# Substitutions in a nanobody directed at a Sphingomonas TonB family protein

The starting design is a 125-residue nanobody whose three CDR loops all rest on the target, a TonB family protein from Sphingomonas. Every structure and binding effect described here is a computed prediction and may be mistaken.

Target sequence: MIAAFVTLLAAMQAQPASIATPPEIDSRPGRPLGVFPYPAEALRRRQEGTTVLSLHVSAKGRVTSCAVSQSSGADSLDQASCTFARTLRYRPARDASGNAVPAPTSFPMHWRLPPG

Starting nanobody sequence: QVQLVESGGGSVQAGGSLRLSCAASGTISNIGAMGWFRQAPGKEREGVAALSIILGSTYYADSVKGRFTVSLDNAKNTVYLQMNSLKPEDTALYYCAALGGILRYPLDPRFYDYWGQGTQVTVSA

Here is the predicted structure of the unmutated complex.
């Protein structure tokens, strides 16, 4: 009985916060035009695709976790996608009271070969 | 959840200028690029100009380089297309579009998730 109450409280604490505004990519000038290189193996094999990422964004606007929710079909592109996504900065999600809260978001990475 | 409203289209003589505006509203999370596309009658929709918000770079179709400029007003969530030295070949329905996530070369209309209704640009000889 005591263990069941503790488990219920832990589950309640894991419940996601109410989100009134989702996280938004911080597009302010001065962000490094990051290294978004095409992975050499994927370039050599002429692999393309879209990796869809499941990200968690903290109340401070940082990416705290990255998982592949839909593979591009190439492991090197999928791995590079999470590496890039960890460099993203967000204006955090907010609840109805205007407080910054952690939130999940979905981020597609479209990998297409360079022209020419 | 994203709404795009274009304005600024119209008719001009060749050599003239127009400035298109596209105001974005709604839930704009993860919008990584905004771009301008056009479709003339009987032709495929094609990329004209785009701005990668994440990379801070601009992209142009070869046919418009040096004549058109894309820019963004972050405070108003508005993207502009300044079109100078217009030619009859520029006659088309012009669309604003927004892309979720990132694409290295964001002139491909197939990857854009949100589209405006379009604004007509007509350039007479």
């Amino acid at each position: 009985m005591i263990a069941a109450f503790v488990t219920l409280l832990a589950a309640m604490q894991a419940q996601p916060a109410s989100i009134a505004t989702p996280p938004e990519i911080d597009s302010r000038p001065g962000r490094p035009l990051g290294v978004f290189p095409y992975p050499a193996e994927a370039l050599r094999r002429r692999q393309e695709g879209t990796t869809v990422l499941s990200l968690h964004v903290s109340a401070k606007g940082r990416v705290t976790s990255c998982a592949v929710s839909q593979s591009s079909g190439a492991d090197s592109l999928d791995q590079a996608s999470c590496t890039f996504a960890r460099t993203l900065r967000y204006r955090p999600a907010r609840d109805a009271s205007g407080n910054a809260v952690p939130a999940p978001t979905s981020f597609p990475m479209h990998w297409r070969l360079p022209p020419g | 959840q994203v709404q795009l409203v274009e304005s600024g289209g119209g008719s001009v003589q060749a050599g003239g200028s127009l400035r298109l505006s596209c105001a974005a509203s709604g839930t704009i999370s993860n919008i990584g690029a905004m771009g301008w596309f056009r479709q003339a009658p009987g032709k495929e929709r094609e990329g004209v100009a785009a701005l990668s918000i994440i990379l801070g770079s601009t992209y142009y179709a070869d046919s418009v380089k040096g004549r058109f400029t894309v820019s963004l007003d972050n405070a108003k969530n508005t993207v502009y297309l300044q079109m100078n030295s217009l030619k009859p070949e520029d006659t088309a329905l012009y669309y604003c579009a927004a892309l979720g996530g990132i694409l290295r070369y964001p002139l491909d209309p197939r990857f854009y998730d949100y589209w405006g209704q379009g604004t007509q640009v007509t350039v007479s000889a």

Numbering runs sequentially along each chain, without an antibody scheme. CDR1 lies against the target loop around Pro22 and reaches the strand that begins at Thr105. CDR2 meets a hydrophobic patch that includes the target's Phe84 and Leu88. CDR3 pairs with the same strand and extends to the target's Pro114 and Pro115. Each candidate is made from the best design so far, the incumbent, and compared with it.

## 1. Y105R

Y105R in CDR3 is computed to be strongly unfavorable. The binder's Tyr105 packs against the target's Pro114 and Pro115, whereas the arginine candidate has no reliable pose. An aromatic face suits proline rings, and a flexible, charged chain is probably a poor replacement.

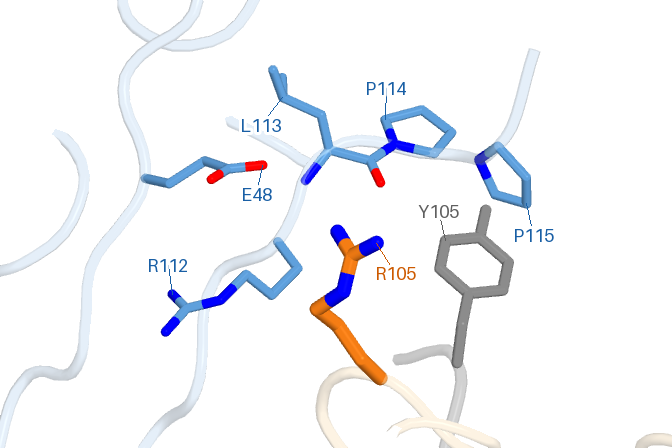
Y105R overlaid on the earlier pose near Arg112, Pro114 and Pro115, with the old side chain gray, the new one orange and target residues blue. In every panel, a dashed line is a polar contact in that particular model; the discussion ignores those that don't recur across predictions.

## 2. I53L

Predicted binding is stronger with I53L, which becomes the incumbent. In CDR2, Ile53 packs on the target's Ser27, while leucine only grazes it, and the binder's Asn30 also loses its packing on the target's Ile25. These reduced contacts do not explain the gain.

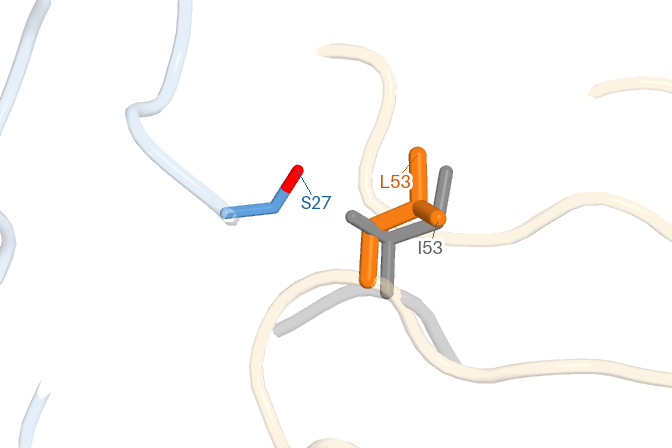
I53L beside the target's Ser27.

## 3. S29F+G100F

S29F+G100F makes predicted binding much weaker, with no dependable pose. Ser29 in CDR1 packs on the target's Pro22 and hydrogen-bonds to Thr105 and the Pro23 backbone. Gly100 in CDR3 bonds through its backbone to the target's His110. Phenylalanine cannot reproduce the serine's hydroxyl bonds, but either substitution could be responsible.

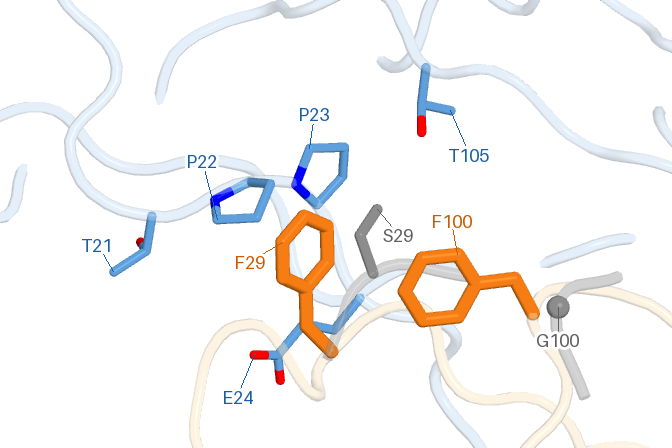
S29F+G100F overlaid on the earlier pose, with the target's Pro22, Pro23, Glu24 and Thr105.

## 4. L103K

L103K is computed to be highly unfavorable. Leu103 in CDR3 lies against the target's His110 and Arg112, and with lysine the complex cannot be modelled with confidence. Trading a hydrophobic side chain for a positive charge beside arginine plausibly costs packing and adds repulsion.

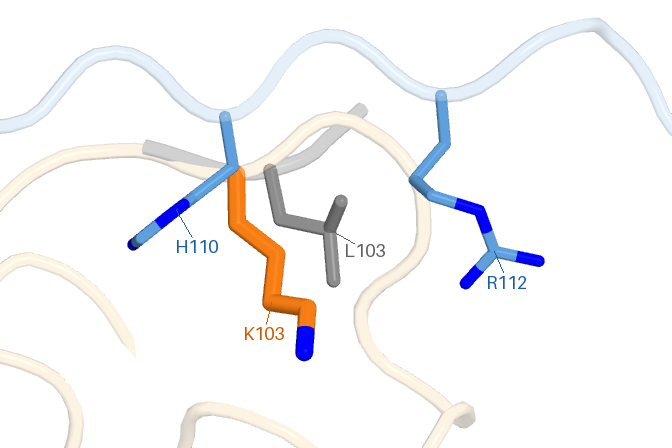
L103K overlaid on the earlier pose next to the target's His110 and Arg112.

## 5. G32D

With G32D, predicted binding is far weaker and the pose becomes uncertain. Gly32 in CDR1 only brushes the target's Ile25. Aspartate may bring unwelcome bulk and charge to that hydrophobic neighbor, or disturb a loop shape that depends on glycine.

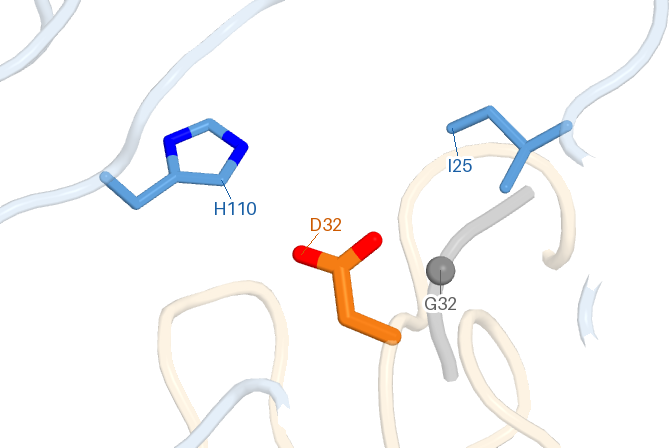
G32D with the target's Ile25 and His110.

## 6. I102Y

I102Y leaves predicted binding essentially unchanged, so the incumbent stays. Ile102 in CDR3 packs on the target's Phe36, Phe84, Phe107 and Met109, and pairs backbone to backbone with Pro108 and His110. Tyrosine keeps all of this except the Phe36 contact, and the binder's Arg104 also stops packing on Phe36. The site evidently accommodates a ring.

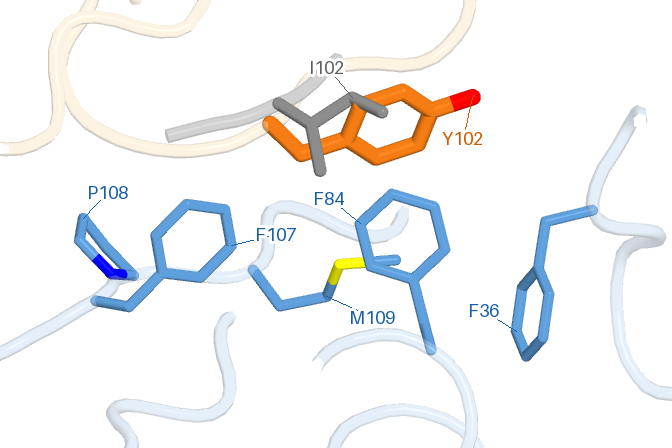
I102Y among the target's Phe36, Phe84, Phe107 and Met109.

## 7. I54K+G100H

The pair I54K+G100H is computed to be very unfavorable and yields no credible pose. Ile54 in CDR2 nestles among the target's Ile25, Phe84, Leu88 and Phe107, where a lysine charge would be costly to bury. That is a likely cause, although replacing Gly100, whose backbone bonds to the target's His110, may contribute.

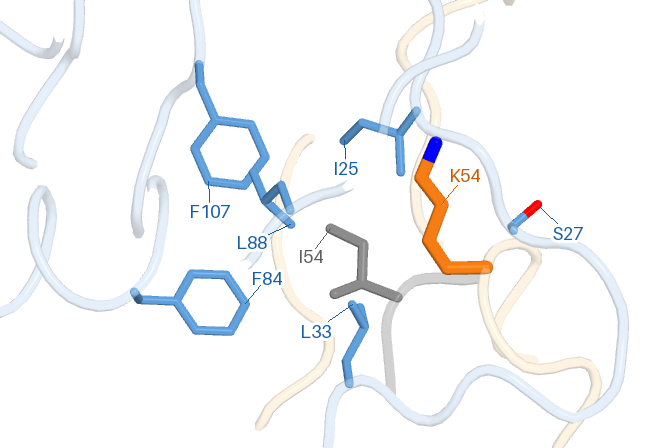
I54K at the target's Ile25, Phe84, Leu88 and Phe107.

## 8. N30S+G100R

Predicted binding is much weaker for N30S+G100R, whose placement on the target is unresolved. Asn30 in CDR1 hydrogen-bonds to the target's Tyr90, Thr105 and Ser106 backbone, and packs on Phe107. Serine is probably too short to span this network. Gly100 and its backbone bond to the target's His110 are also in play, so the effects cannot be separated here.

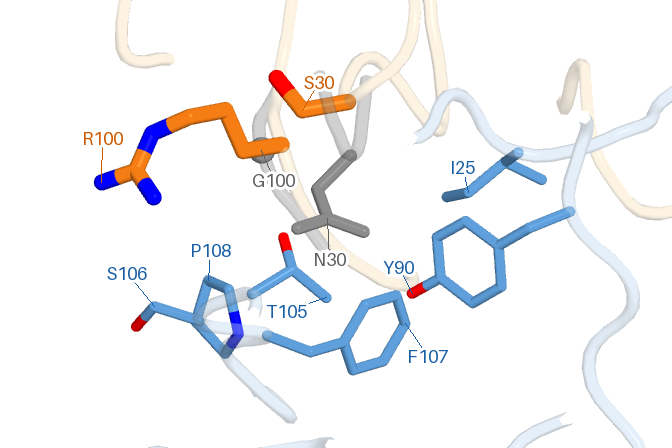
N30S+G100R overlaid on the earlier pose near the target's Tyr90, Thr105, Ser106 and Phe107.

## 9. G101Y

G101Y is computed to be markedly unfavorable, and no convincing pose emerges. Gly101 lightly touches the target's Phe107 and Pro108, just before CDR3 pairs with the strand. There may be no room for a ring so close to that pairing.

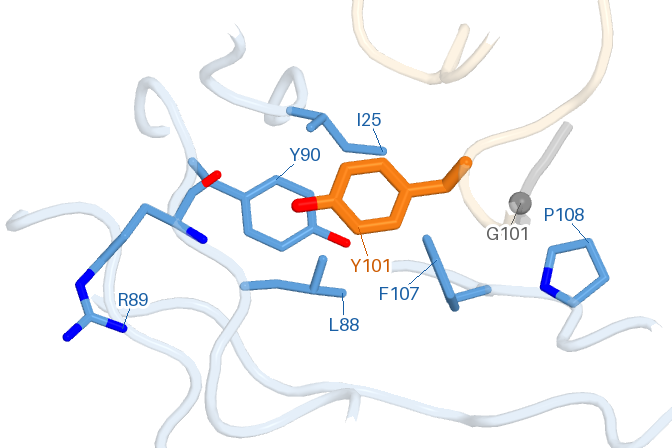
G101Y overlaid on the earlier pose near the target's Tyr90, Phe107 and Pro108.

## 10. I102F

I102F is computed to be favorable and joins I53L in the incumbent. Phenylalanine retains isoleucine's backbone pairing and its packing on the target's Phe84, Phe107 and Met109. The Phe36 contacts of binder residues 102 and 104 lapse, as does a salt bridge from the binder's Asp108 to the target's Arg112, so the contacts alone do not account for the gain. Since tyrosine was neutral, this hydrophobic site may prefer a ring without a hydroxyl.

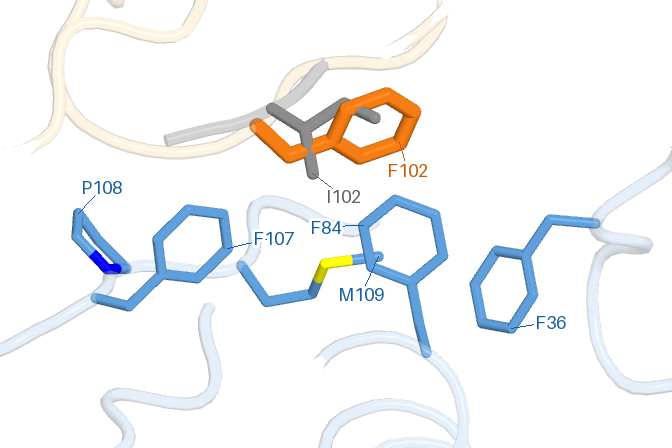
I102F among the target's Phe36, Phe84, Phe107 and Met109.

## 11. I28Y+L53D

I28Y+L53D gives far weaker predicted binding and no trustworthy pose. Ile28 in CDR1 packs on the target's Glu24, and Leu53 skims Ile25, Asp26 and Ser27. The tyrosine may be too bulky, or the new aspartate may be repelled by the target's Asp26; neither is tested alone.

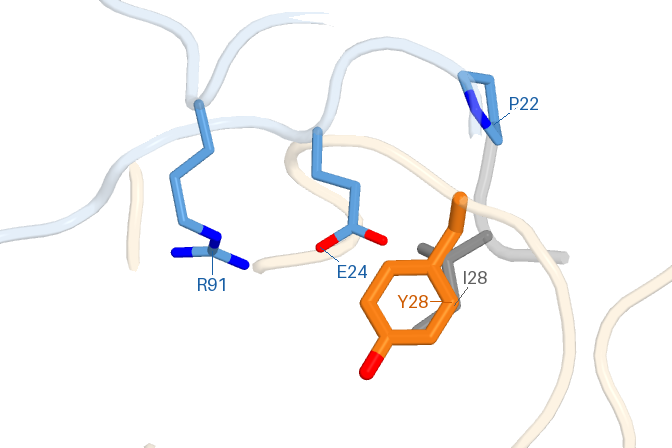
I28Y overlaid on the earlier pose near the target's Pro22, Glu24 and Arg91.

## 12. G101Y

Repeated beside Phe102, G101Y is again computed to be strongly unfavorable. The glycine's light contact with the target's Phe107 and Pro108 once more gives way to an uncertain pose, supporting the inference that space is tight.

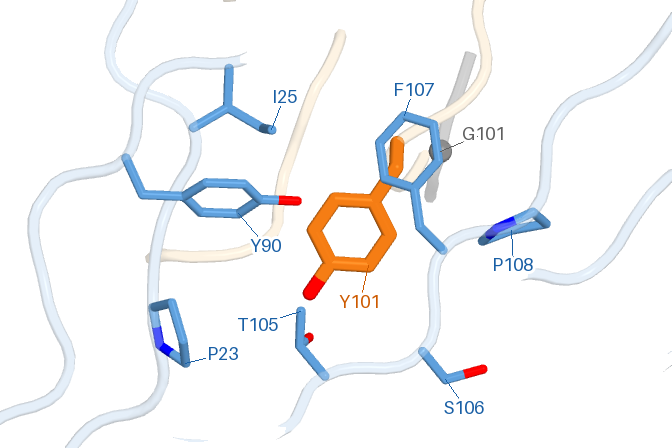
G101Y overlaid on the earlier pose near the target's Ile25, Tyr90, Phe107 and Pro108.

## 13. L99P

Under L99P, predicted binding weakens sharply and the nanobody has no settled placement. Leu99 makes only glancing contact with the target's His110, so lost packing seems an insufficient cause. Proline restricts the backbone and removes an amide hydrogen, which may distort the start of CDR3.

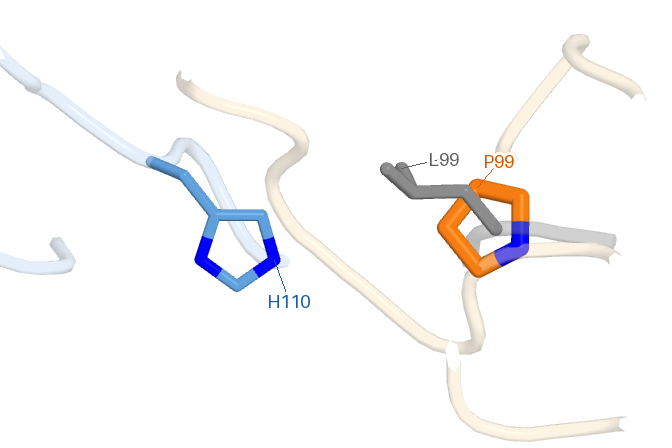
L99P overlaid on the earlier pose beside the target's His110.

## 14. L55A

L55A is computed to be about neutral and is not carried forward. In the incumbent, Leu55 of CDR2 hardly reaches the target's Leu33, whereas alanine packs against it. A large side chain appears dispensable here.

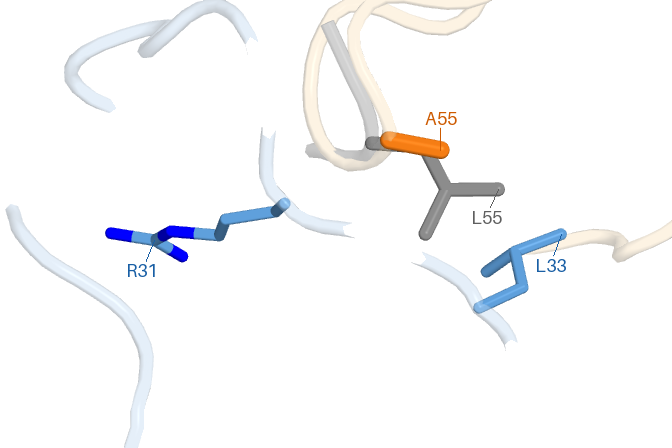
L55A near the target's Arg31 and Leu33.

## 15. N30H

Predicted binding is weaker with N30H. Asparagine's hydrogen bonds to the target's Tyr90, Thr105 and Ser106 disappear, along with its packing on Phe107, and histidine merely brushes Ile25 and Ser106. The binder's Thr27 also loses its packing on the target's Pro22. The site seems to need the geometry of the amide, beyond polarity alone.

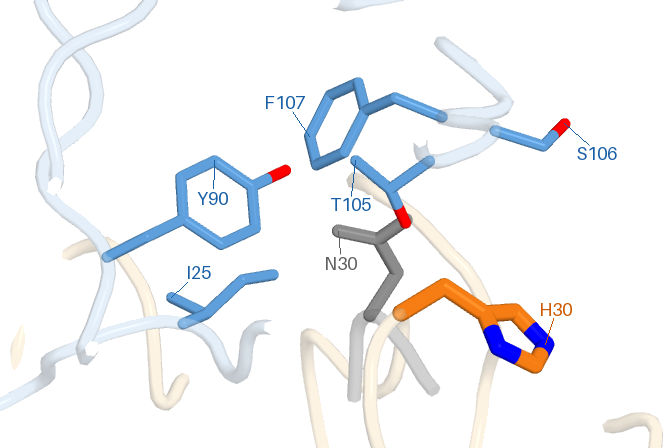
N30H with the target's Ile25, Tyr90, Thr105, Ser106 and Phe107.

## 16. S52R+G100R

S52R+G100R is computed to be favorable, and both substitutions enter the incumbent. Ser52 in CDR2 has no steady target contact, and Arg52 just reaches the target's Leu33. Gly100 by now only grazes the target's Pro108 and His110, while Arg100 packs on Pro108 and hydrogen-bonds to the Ser106 backbone. Arginine's length suits such a reach, though the gain belongs to the pair. Its tolerance here also suggests that N30S drove the loss in candidate 8, albeit in a different background.

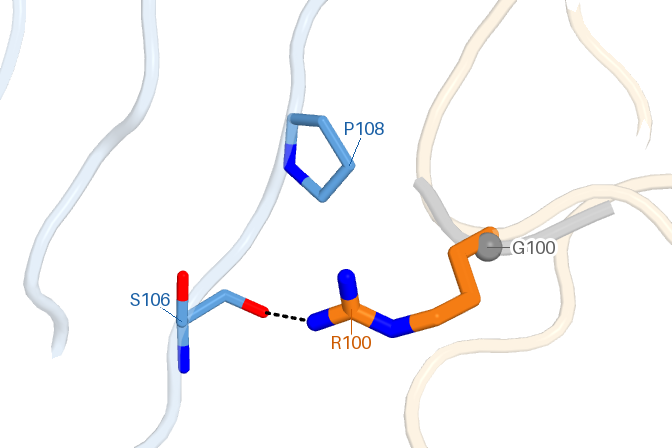
G100R against the target's Ser106 and Pro108.

## 17. L103D

With L103D, predicted binding is weaker. Leucine packs on the target's His110 and Arg112, but aspartate keeps only His110 and forms no salt bridge. New packing of the binder's Leu99 on the target's His110, and of its Phe102 on the target's Leu33, does not compensate. As lysine also lost ground, hydrophobic packing probably matters more here than either charge.

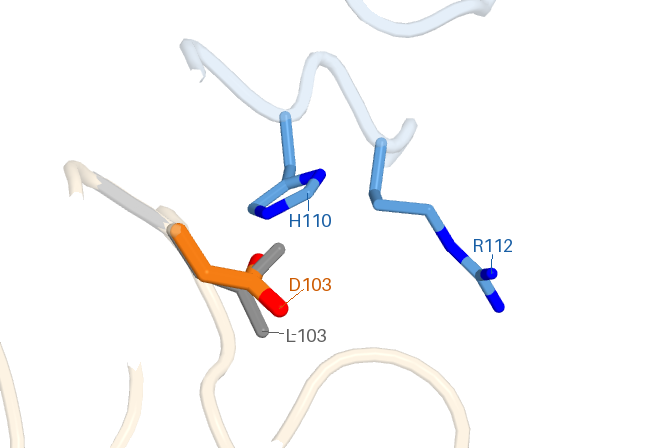
L103D beside the target's His110 and Arg112.

## The final design and the target's preferences

The best design is candidate 16, carrying S52R+I53L+G100R+I102F. Its interface is modelled with confidence, and its predicted binding is much stronger than that of the starting design.

Final nanobody sequence: QVQLVESGGGSVQAGGSLRLSCAASGTISNIGAMGWFRQAPGKEREGVAALRLILGSTYYADSVKGRFTVSLDNAKNTVYLQMNSLKPEDTALYYCAALRGFLRYPLDPRFYDYWGQGTQVTVSA

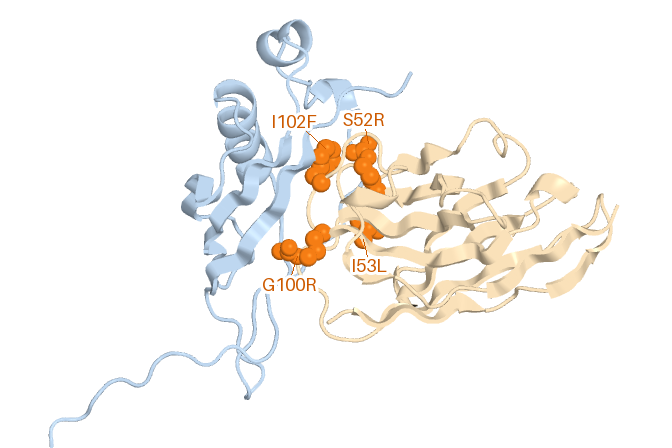
The final complex, with the target pale blue, the binder pale orange and side chains that differ from the start as orange spheres.

The predictions favor a binder that pairs CDR3 with the target's strand at Pro108 and His110 while covering the adjacent hydrophobic patch. Phenylalanine is the best residue tried at binder position 102, and in the final model it meets the target's Phe36, Phe84, Phe107 and Met109. The binder's Ile54 covers the neighboring surface around the target's Ile25 and Leu88.

Around this core, the predictions favor asparagine at binder position 30 for hydrogen bonding, leucine at 103 against the target's His110 and Arg112, and tyrosine at 105 against its prolines. Leucine is preferred to isoleucine at 53, arginines at 52 and 100 are favorable together, and 55 tolerates alanine.

They disfavor aspartate in place of the binder's Gly32, a large ring in place of Gly101, proline at 99, either charge at 103 and arginine at 105. On the less direct evidence of paired substitutions, a charge at 54 and the loss of the Ser29 hydroxyl are also best avoided.